# A Nanobody on a YceI-like Domain: Lysine, Acid and a Small Hydrophobic Ledge

The most distinctive residue at this site is a lysine, the only one there, set among two alanines, a phenylalanine and a proline. It belongs to the target, a lipid/polyisoprenoid-binding YceI-like domain-containing protein. Beyond it lies a strand region with acidic and polar side chains. The binder is a nanobody, which meets this surface mainly through its second and third binding loops (CDR2 and CDR3). The structures and binding effects described here are all computed predictions; none was measured.

Target sequence: MFKTLAIAGLSLSSVVMSNAAHADWQLVNDKSQLSFVSIKKDAIAEAHHFTNIEGKLSERGTFSVNVDLTSAETLIPIRNERLTQFVFEAAKFPSAILTADLSAQLNTIKQPGQYVLKDLEAELDFHGNKKPLKINVLVSSAENGDLSVSSFSPVIVNSEDFGVTEGVKKLQQLAGLPSVATAVPVTFALTLKKQ

Starting nanobody sequence: QVQLQESGGGLVQAGESLRLSCAASGGTLSRYIMGWFRQAPGKEREFVASIIWDFGITYAMDFVKGRFTISRDNSKNTLYLQMNSLKPEDTAVYYCAAGRRFAVLSNEENYDYWGQGTQVTVSS

Here is the predicted structure of the unmutated complex.
Amino acid sequence: MFKTLAIAGLSLSSVVMSNAAHADWQLVNDKSQLSFVSIKKDAIAEAHHFTNIEGKLSERGTFSVNVDLTSAETLIPIRNERLTQFVFEAAKFPSAILTADLSAQLNTIKQPGQYVLKDLEAELDFHGNKKPLKINVLVSSAENGDLSVSSFSPVIVNSEDFGVTEGVKKLQQLAGLPSVATAVPVTFALTLKKQ
Amino acid sequence: QVQLQESGGGLVQAGESLRLSCAASGGTLSRYIMGWFRQAPGKEREFVASIIWDFGITYAMDFVKGRFTISRDNSKNTLYLQMNSLKPEDTAVYYCAAGRRFAVLSNEENYDYWGQGTQVTVSS
Repeated sequence: MFKTLAIAGLSLSSVVMSNAAHADWQLVNDKSQLSFVSIKKDAIAEAHHFTNIEGKLSERGTFSVNVDLTSAETLIPIRNERLTQFVFEAAKFPSAILTADLSAQLNTIKQPGQYVLKDLEAELDFHGNKKPLKINVLVSSAENGDLSVSSFSPVIVNSEDFGVTEGVKKLQQLAGLPSVATAVPVTFALTLKKQ
Repeated sequence: QVQLQESGGGLVQAGESLRLSCAASGGTLSRYIMGWFRQAPGKEREFVASIIWDFGITYAMDFVKGRFTISRDNSKNTLYLQMNSLKPEDTAVYYCAAGRRFAVLSNEENYDYWGQGTQVTVSS
């Protein structure tokens, strides 16, 4: 039996499969931000962000956000470098990846409106550690099918859970600071354009 | 658009040193992570070391840590791998690679540009 199934099965049906592999929503980097807060000297809070993030939501409800850990921006160049080297170790772990399965919510959040999703199950892969998280998000669905996804409450990232506490202490030492908090609030406002 | 060319390979005795170079042309390496990979005969290509071009921050795998040093010269647009205390098991074709994607560094699919490779042979 001539098994040319790769050509016939993939070439013509692949027109439909190519569309099915396309992400239904893609994050617009310039209209999105993910921020984290550092606290030094017990009381001095500063907000920072990453300048390069990516994200997508598939037609099956697979949601992901990929954070370029080399893109941390604190407005202090040496601090950016020290975070990248000692906290993120981004030459080894260049990205943080959050994933969530929204298949159960997808048909609801596609309709125009605002939806609060509390205790959404997610997984954060950061510094070589994959940990489950529960996050609270507000989803706003526009008439044109675009989505915005924002933190309804901050996500708290504990340095110990991801093996970065020693890196935070190294940063504290290099900066000559008496203290730096190891629990880190994270907020986000993400724009997802319908494809 | 970025083109990478390795050089500096050759035949050496165990315990000796070599420095590999990887010259980049046709584009800027800003925001790139550069890596060295190697492929021994009959084996899959394996990750050796990486450098964040903009910062010069490096990582090396344990099997070469302390012996191999990755570095770069921004003015020459050139990546280096200094290989000291070479062993016969370091015999391989060495490849440099450049990637702007921020996924797993050891995954070859995350590197957009590759050199042709340079042979390193370490005799006992």

Numbering runs sequentially along each chain shown, not by an antibody scheme. The lysine is target Lys92, beside Ala90, Ala91, Phe93 and Pro94; the acidic residues include target Glu54, Asp68 and Asp125. In the starting model, binder Tyr59 and Leu105 lay against Lys92, while binder Phe102 reached into the strands around Glu54 and Asp68.

## The Lys92 corner

The first design made one change in CDR3, Ser106 to Glu. Ser106 had no steady contact with the target, and the new side chain brought a negative charge to a loop that ran close to Lys92. The change was predicted to be severely damaging, and the starting design remained the best so far. The model no longer placed the nanobody reliably, so no new contacts could be read. Nothing in the old contacts explains the result.

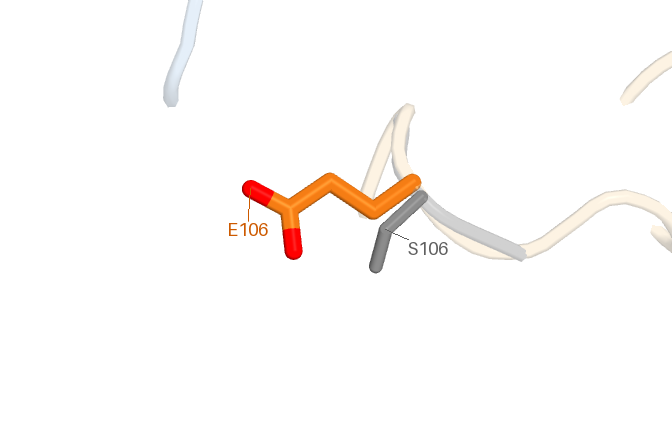
Ser106 to Glu, with the old side chain in gray and the new one in orange; no target residue (blue) is close enough to be drawn. The close-ups each come from a single predicted structure, whose polar contacts are dashed; only those that persist from model to model count as bonds in the text.

The next design changed Tyr59 to Lys in CDR2. The tyrosine had rested on target Ala91 and Lys92. Predicted affinity fell sharply, and the change was dropped. With no trustworthy pose, the new contacts are unknown. A likely reason is that lysine gave up the aromatic ring and set a second positive charge near Lys92.

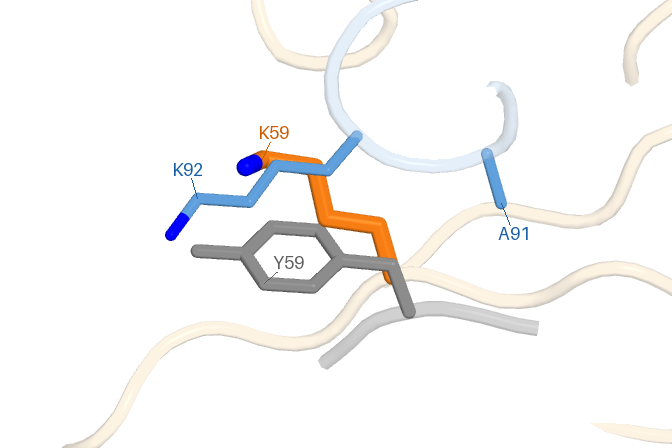
Tyr59 to Lys, laid onto the earlier pose, near target Ala91 and Lys92.

## CDR3 along Lys92 and Ser95

Three neighboring CDR3 residues changed together in the third design: Phe102 to Ala, Ala103 to Ser and Leu105 to Val. Phe102 had touched target Asn52, Glu54, Asn66, Val67, Asp68 and Ser95, with a hydrogen bond from its backbone to Ser95. Ala103 had made slight contact with Pro94 and Ser95, and Leu105 had covered Lys92. The modelled interface improved, and this became the best design so far. The nanobody shifted on the target. Ala102 kept backbone hydrogen bonding to Ser95, Ser103 hydrogen-bonded to Asp125, and Val105 touched Lys92 and Pro94 while pairing backbone to backbone with Lys92. Arg100 gained a salt bridge with Glu54, although Ser50 lost its hydrogen bond to the backbone of Ala91. The smaller side chains may have let the loop settle closer, but the three effects cannot be separated.

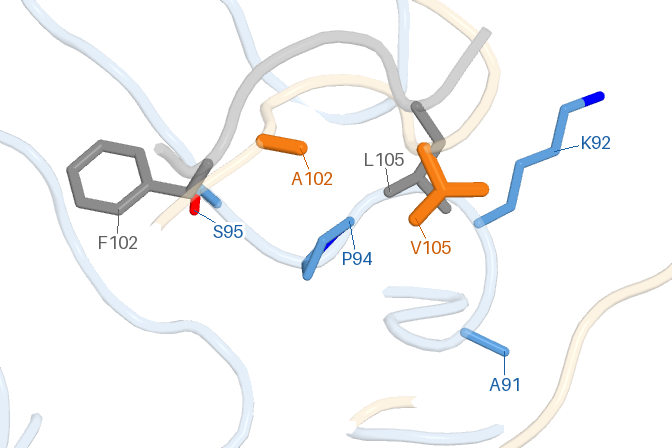
Phe102 to Ala and Leu105 to Val, with the old binder laid onto the new pose, near target Ala91, Lys92, Pro94 and Ser95.

From that design, Val105 was changed to Ile, a slightly larger side chain of the same greasy character. The valine had touched Lys92 and Pro94 and shared the backbone pairing with Lys92. The new design was predicted to rank lower and was not kept. Isoleucine added contact with Ala91 but lost the backbone pairing, and the salt bridge between Arg100 and Glu54 disappeared too. Contacts from Ser50 and Ile52 to the alanine ledge returned without making up the difference. The extra bulk probably disturbed the loop's fit.

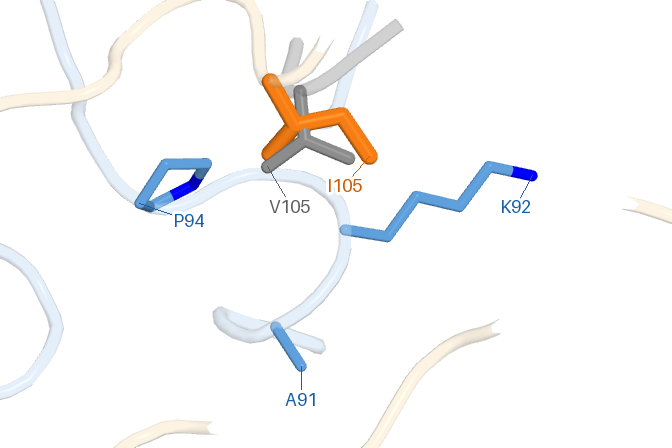
Val105 to Ile, near target Ala91, Lys92 and Pro94.

Tyr59 then changed again, this time to Val. In the best design so far it still lay on target Ala91 and Lys92. The substitution was predicted to be highly damaging, and the tyrosine stayed. The model again lost a dependable pose. Valine carries no charge to repel Lys92, so the loss of the large aromatic side chain is the likelier common thread between the two changes at this position.

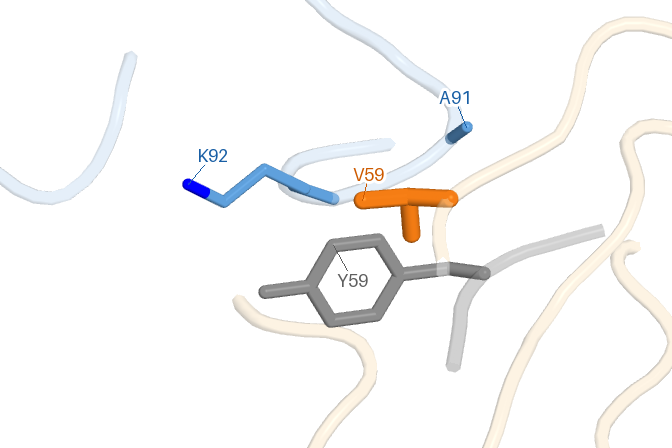
Tyr59 to Val, near target Ala91 and Lys92.

## Between the two loops

The next design combined Phe55 to Ile in CDR2 with Ala102 to Phe and Ser103 to Arg in CDR3. Phe55 had touched target Thr70, Ala102 had held Ser95 through its backbone, and Ser103 had hydrogen-bonded to Asp125. Binding was predicted to be strongly impaired, so none of the three was carried forward. No reliable arrangement emerged, and the contacts do not show which change was responsible.

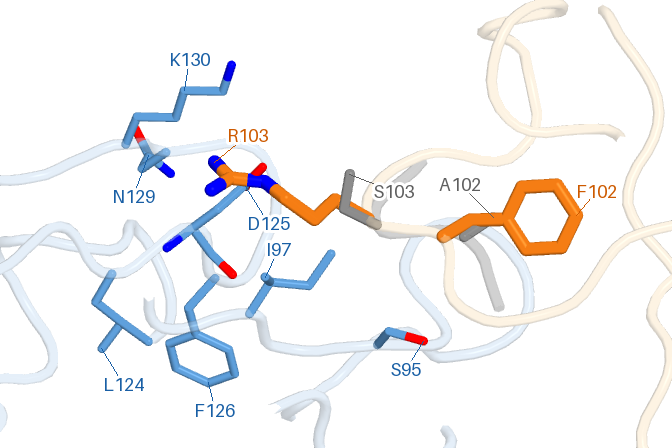
Ala102 to Phe and Ser103 to Arg, laid onto the earlier pose, near target Ser95, Ile97 and Asp125.

Another triple followed: Thr58 to Leu, Tyr59 to Lys and Ala102 to Ser. Thr58 had only grazed target Ala91, Tyr59 had covered Ala91 and Lys92, and Ala102 had bonded to Ser95 through its backbone. The design was predicted to rank far lower, leaving the best design so far unchanged. Its placement was too uncertain to interpret. The loss of Tyr59 may have contributed, as the same lysine had been damaging alone, but the other two changes were not isolated.

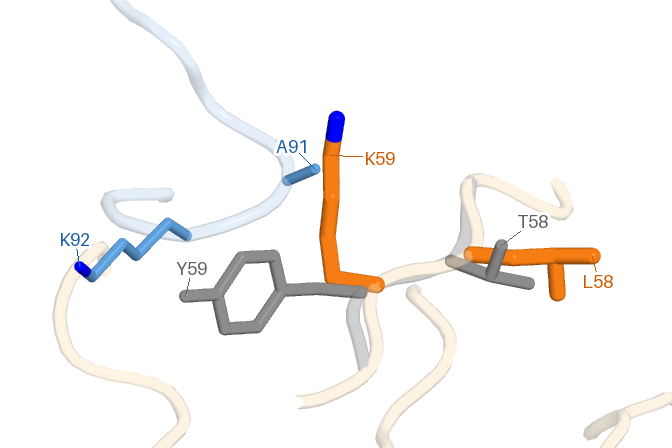
Thr58 to Leu and Tyr59 to Lys, laid onto the earlier pose, near target Ala91 and Lys92.

Attention moved to the acidic strand with Ser50 to Leu, Arg100 to Tyr and Arg101 to Gly. Ser50 had made slight contact with target Ala91. Both arginines had formed salt bridges with target Glu54, and Arg101 had also rested on Asn66. Predicted affinity dropped steeply, and the three changes were set aside. The complex could not be modelled with confidence. Removing two positive charges facing Glu54 is a plausible cause, though Ser50 changed as well.

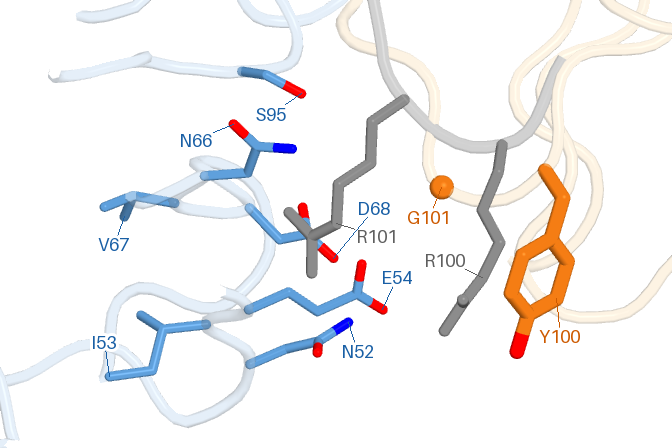
Arg100 to Tyr and Arg101 to Gly, laid onto the earlier pose, near target Glu54, Asn66 and Asp68.

## Pro94 and Phe93

Ala102 was next changed to Phe on its own. The alanine had offered the target little beyond its backbone hydrogen bonds to Ser95. The modelled interface improved greatly, and the new version became the best design so far. Phenylalanine kept the bonds to Ser95 and added contact with Pro94. Ser50 regained its hydrogen bond to the backbone of Ala91, and Ile52 again touched Thr70 and Ala90, while Ile57 let go of Ala91. The gain probably reflects greasy contact between the aromatic ring and proline.

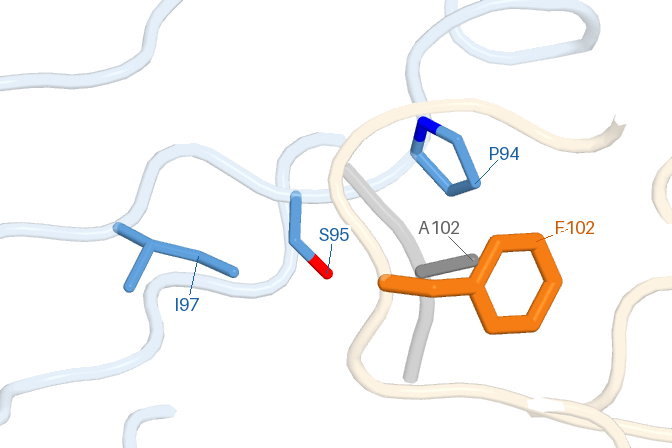
Ala102 to Phe, near target Pro94, Ser95 and Ile97.

The neighboring Val104 was then changed to Asn, a polar side chain of similar size. The valine had lain against target Phe93. Binding was predicted to be impaired, and the valine was retained. Asparagine still touched Phe93, but the contacts regained by Ser50 and Ile52 were lost again. Its polar group is probably a poorer match for the phenylalanine ring.

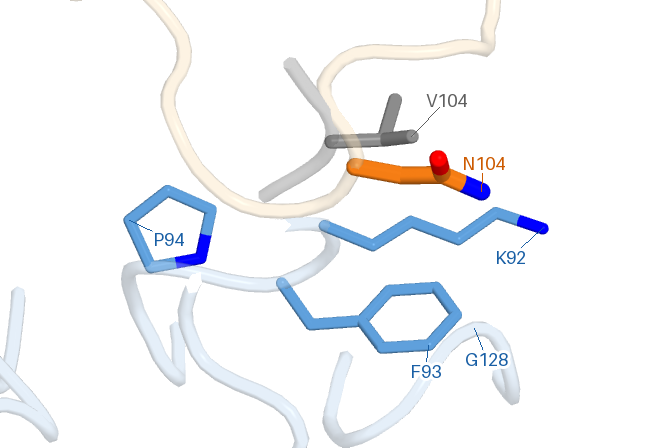
Val104 to Asn, near target Lys92, Phe93, Pro94 and Gly128.

## The acidic strand and the alanine ledge

The following design joined Arg101 to Phe, Val104 to Asn and Ser106 to Glu. Arg101 had formed a salt bridge with target Glu54 and touched Asn66, Val104 had lain on Phe93, and Ser106 had no steady contact. Together the changes were predicted to be tolerated, with binding about the same, so the best design so far stood. Phe101 spread over Glu54, Asn66, Val67 and Asp68, Asn104 touched Lys92 and Phe93, and Glu106 formed a salt bridge with Lys92. That new charge pairing may have offset the one lost at Glu54.

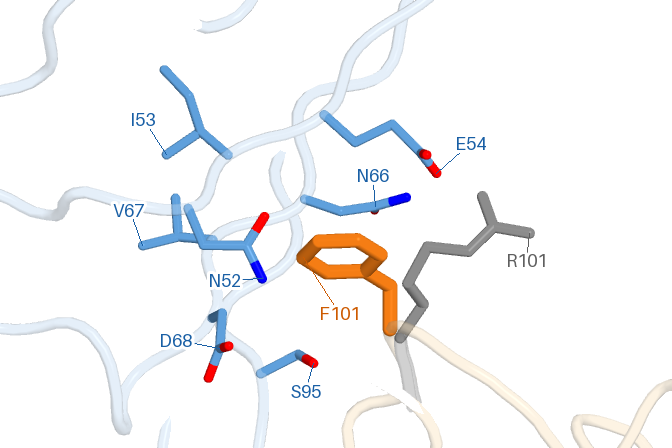
Arg101 to Phe, near target Glu54, Asn66, Val67 and Asp68.

Three hydrophobic residues were enlarged next: Ile52 to Phe, Val104 to Ile and Val105 to Leu. Ile52 had covered target Thr70, Ala90 and Ala91; Val104 had touched Phe93; and Val105 had lain on Ala91, Lys92 and Pro94 while pairing with the Lys92 backbone. The combination was predicted to be severely damaging and was rejected. No firm pose remained. Too much added bulk is a reasonable suspicion, but the responsible position is unknown.

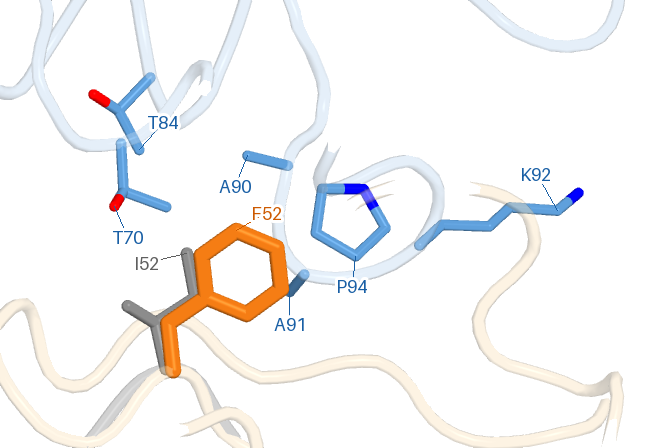
Ile52 to Phe, laid onto the earlier pose, near target Thr70, Ala90 and Ala91.

The next design changed Arg31 to Leu in CDR1, Ile52 to Tyr and Arg101 to Asn. Arg31 had formed a salt bridge with target Asp68 and Arg101 another with Glu54, while Ile52 had covered Thr70, Ala90 and Ala91. Predicted affinity fell heavily, and all three residues reverted. The model gave no usable position for the nanobody. Losing two charges that suited the acidic strand may have hurt, but the altered Ile52 prevents a firm assignment.

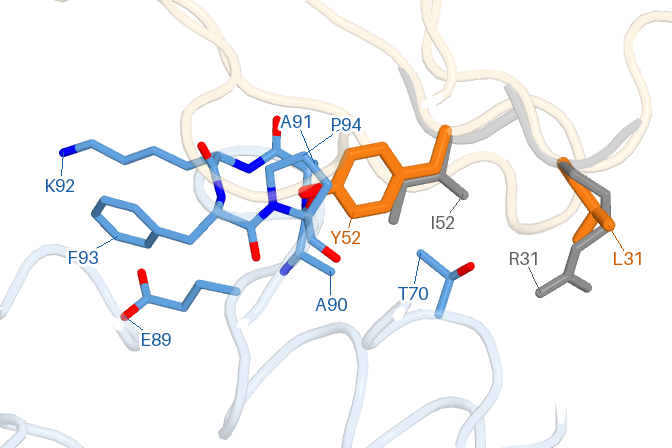
Arg31 to Leu and Ile52 to Tyr, laid onto the earlier pose, near target Thr70, Ala90 and Ala91.

## CDR2 over Thr70 and Thr84

Side-chain shape was altered in the next design through Ile33 to Leu, Ile52 to Leu and Phe55 to Ile. Ile33, in CDR1, had touched target Pro94; Ile52 had covered Thr70 and the two alanines; and Phe55 had spanned Thr70, Glu81 and Thr84. The modelled interface deteriorated markedly, and the changes were abandoned. Leu33 lost steady contact, Leu52 moved to Pro94, and Ile55 kept only Thr70. Ser50 also lost its bond to the Ala91 backbone. Isoleucine's smaller size may explain the shorter reach at position 55, but not how much each change cost.

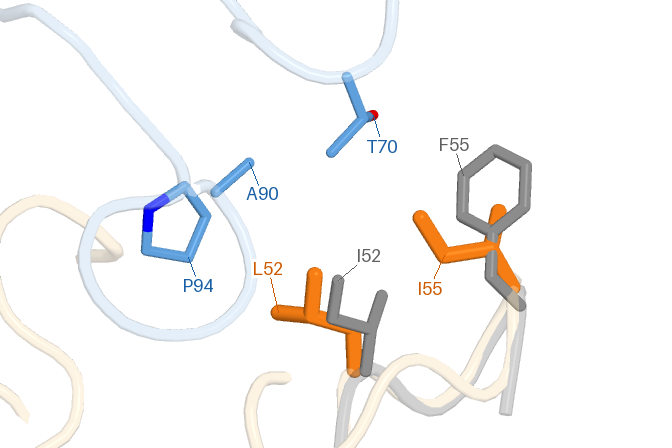
Ile52 to Leu and Phe55 to Ile, with the old binder laid onto the new pose, near target Thr70, Ala90 and Pro94.

Ile57 was then changed to Thr alone. The isoleucine had rested on target Thr84 and Gln85. This single change was predicted to be highly damaging, and the isoleucine was kept. Threonine touched Ala91 instead, while Ser50 and Ile52 lost contacts on the alanine ledge. A new salt bridge from Arg31 to Glu54 did not compensate. Threonine's smaller, more polar side chain probably gave weaker hydrophobic cover.

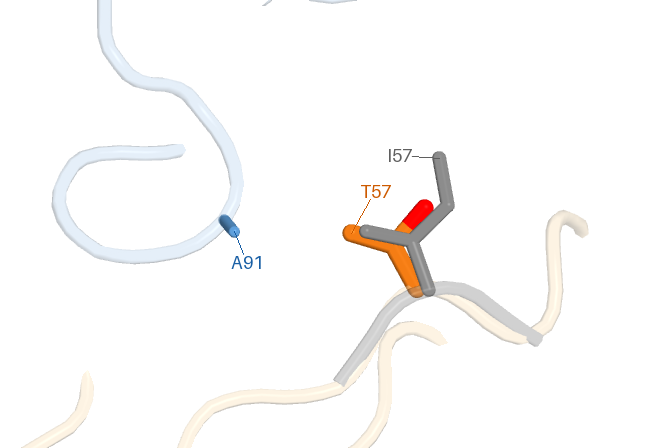
Ile57 to Thr, with the old binder laid onto the new pose, near target Ala91.

## Glu54 and Lys92 together

Arg101 to Phe was next tried by itself. The arginine had paired with target Glu54 and touched Asn66. The design was predicted to rank much lower, and Arg101 stayed. Phe101 covered more of the strand, reaching Asn52, Glu54, Asn66, Val67 and Asp68, but it could not replace the salt bridge. Tyr59 also lost a hydrogen bond to Lys92. The missing positive charge probably outweighed the wider contact.

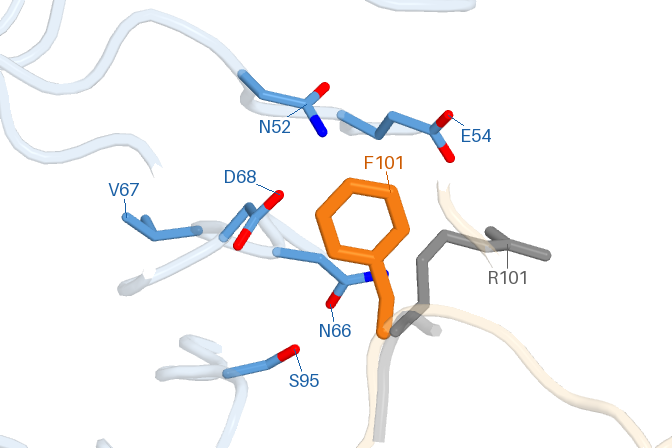
Arg101 to Phe, near target Asn52, Glu54, Asn66, Val67 and Asp68.

The same change then appeared with Phe102 to Ala and Ser106 to Glu. Arg101 had paired with target Glu54, Phe102 had touched Pro94 and bonded to Ser95 through its backbone, and Ser106 had no steady contact. The trio was predicted to be advantageous, and it became the best design so far. Phe101 covered Glu54, Asn66, Val67, Asp68 and Ser95; Ala102 kept the backbone bonds to Ser95; and Glu106 formed a salt bridge with Lys92. Ser103 gained contact with Ile97, and Val104 with Lys92, though Ser50 and Ile52 lost contacts to the alanines. Glu106's charge pairing with Lys92 may have helped, but the benefit cannot be divided among the three.

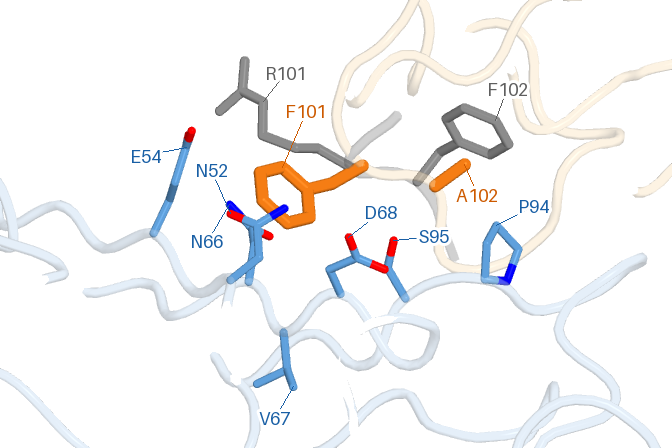
Arg101 to Phe and Phe102 to Ala, near target Glu54, Asn66, Val67, Asp68, Pro94 and Ser95.

## The loop edges

The last design combined Phe55 to Thr, Val104 to Asn and Tyr111 to Trp. Phe55 had touched target Thr70, Val104 had lain on Lys92 and Phe93, and Tyr111, near the end of CDR3, had no steady contact. The set was predicted to be tolerated, with essentially no change in binding, and was not adopted. Thr55 only grazed Thr70, Asn104 kept Phe93 alone, and Trp111 still made no steady contact. Glu106 pressed more closely on Lys92, which may have balanced the small losses.

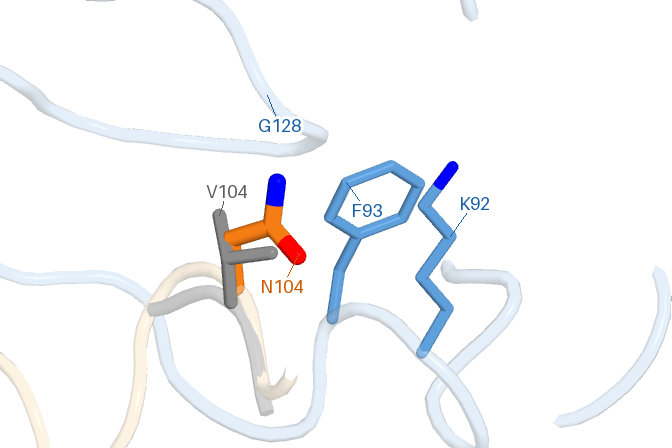
Val104 to Asn, near target Lys92, Phe93 and Gly128.

The overall best was therefore the design with Phe101, Ala102 and Glu106, which also retained Ser103 and Val105 from earlier. It was predicted to rank far above the starting nanobody, with a confident modelled interface.

Final nanobody sequence: QVQLQESGGGLVQAGESLRLSCAASGGTLSRYIMGWFRQAPGKEREFVASIIWDFGITYAMDFVKGRFTISRDNSKNTLYLQMNSLKPEDTAVYYCAAGRFASVVENEENYDYWGQGTQVTVSS

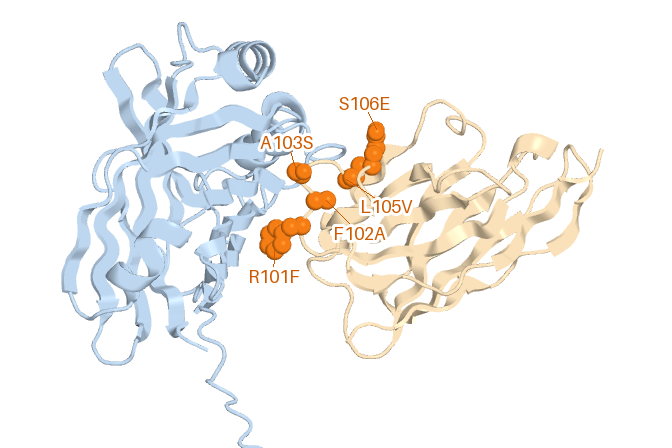
The whole final complex, with the target in pale blue, the binder in pale orange, and side chains that differ from the start shown as orange spheres.

## What this target wants from a binder

The predictions favor a large aromatic residue at binder position 59, over target Ala91 and Lys92; neither lysine nor valine sufficed. Position 57 favors a greasy side chain such as isoleucine over threonine. Position 105 suits compact valine, which pairs with the Lys92 backbone, better than isoleucine. Position 104 also favors valine against Phe93, although asparagine was tolerated in company.

CDR3 positions 101, 102 and 106 are best chosen together. Phenylalanine at 101 was damaging alone but favorable alongside Ala102 and Glu106. Phenylalanine at 102 helped greatly when Arg101 was present, yet alanine served in the final combination. Glutamate at 106 can pair with Lys92, but it failed in the starting loop. Serine at 103 can hydrogen-bond to Asp125, and arginine at 100 offers a positive charge to Glu54.

The predictions advise against a positive charge at position 59 and against removing several arginines that face the acidic strand at once. Replacing Ile52 also looks risky, but every such attempt came with other changes, so that caution is provisional.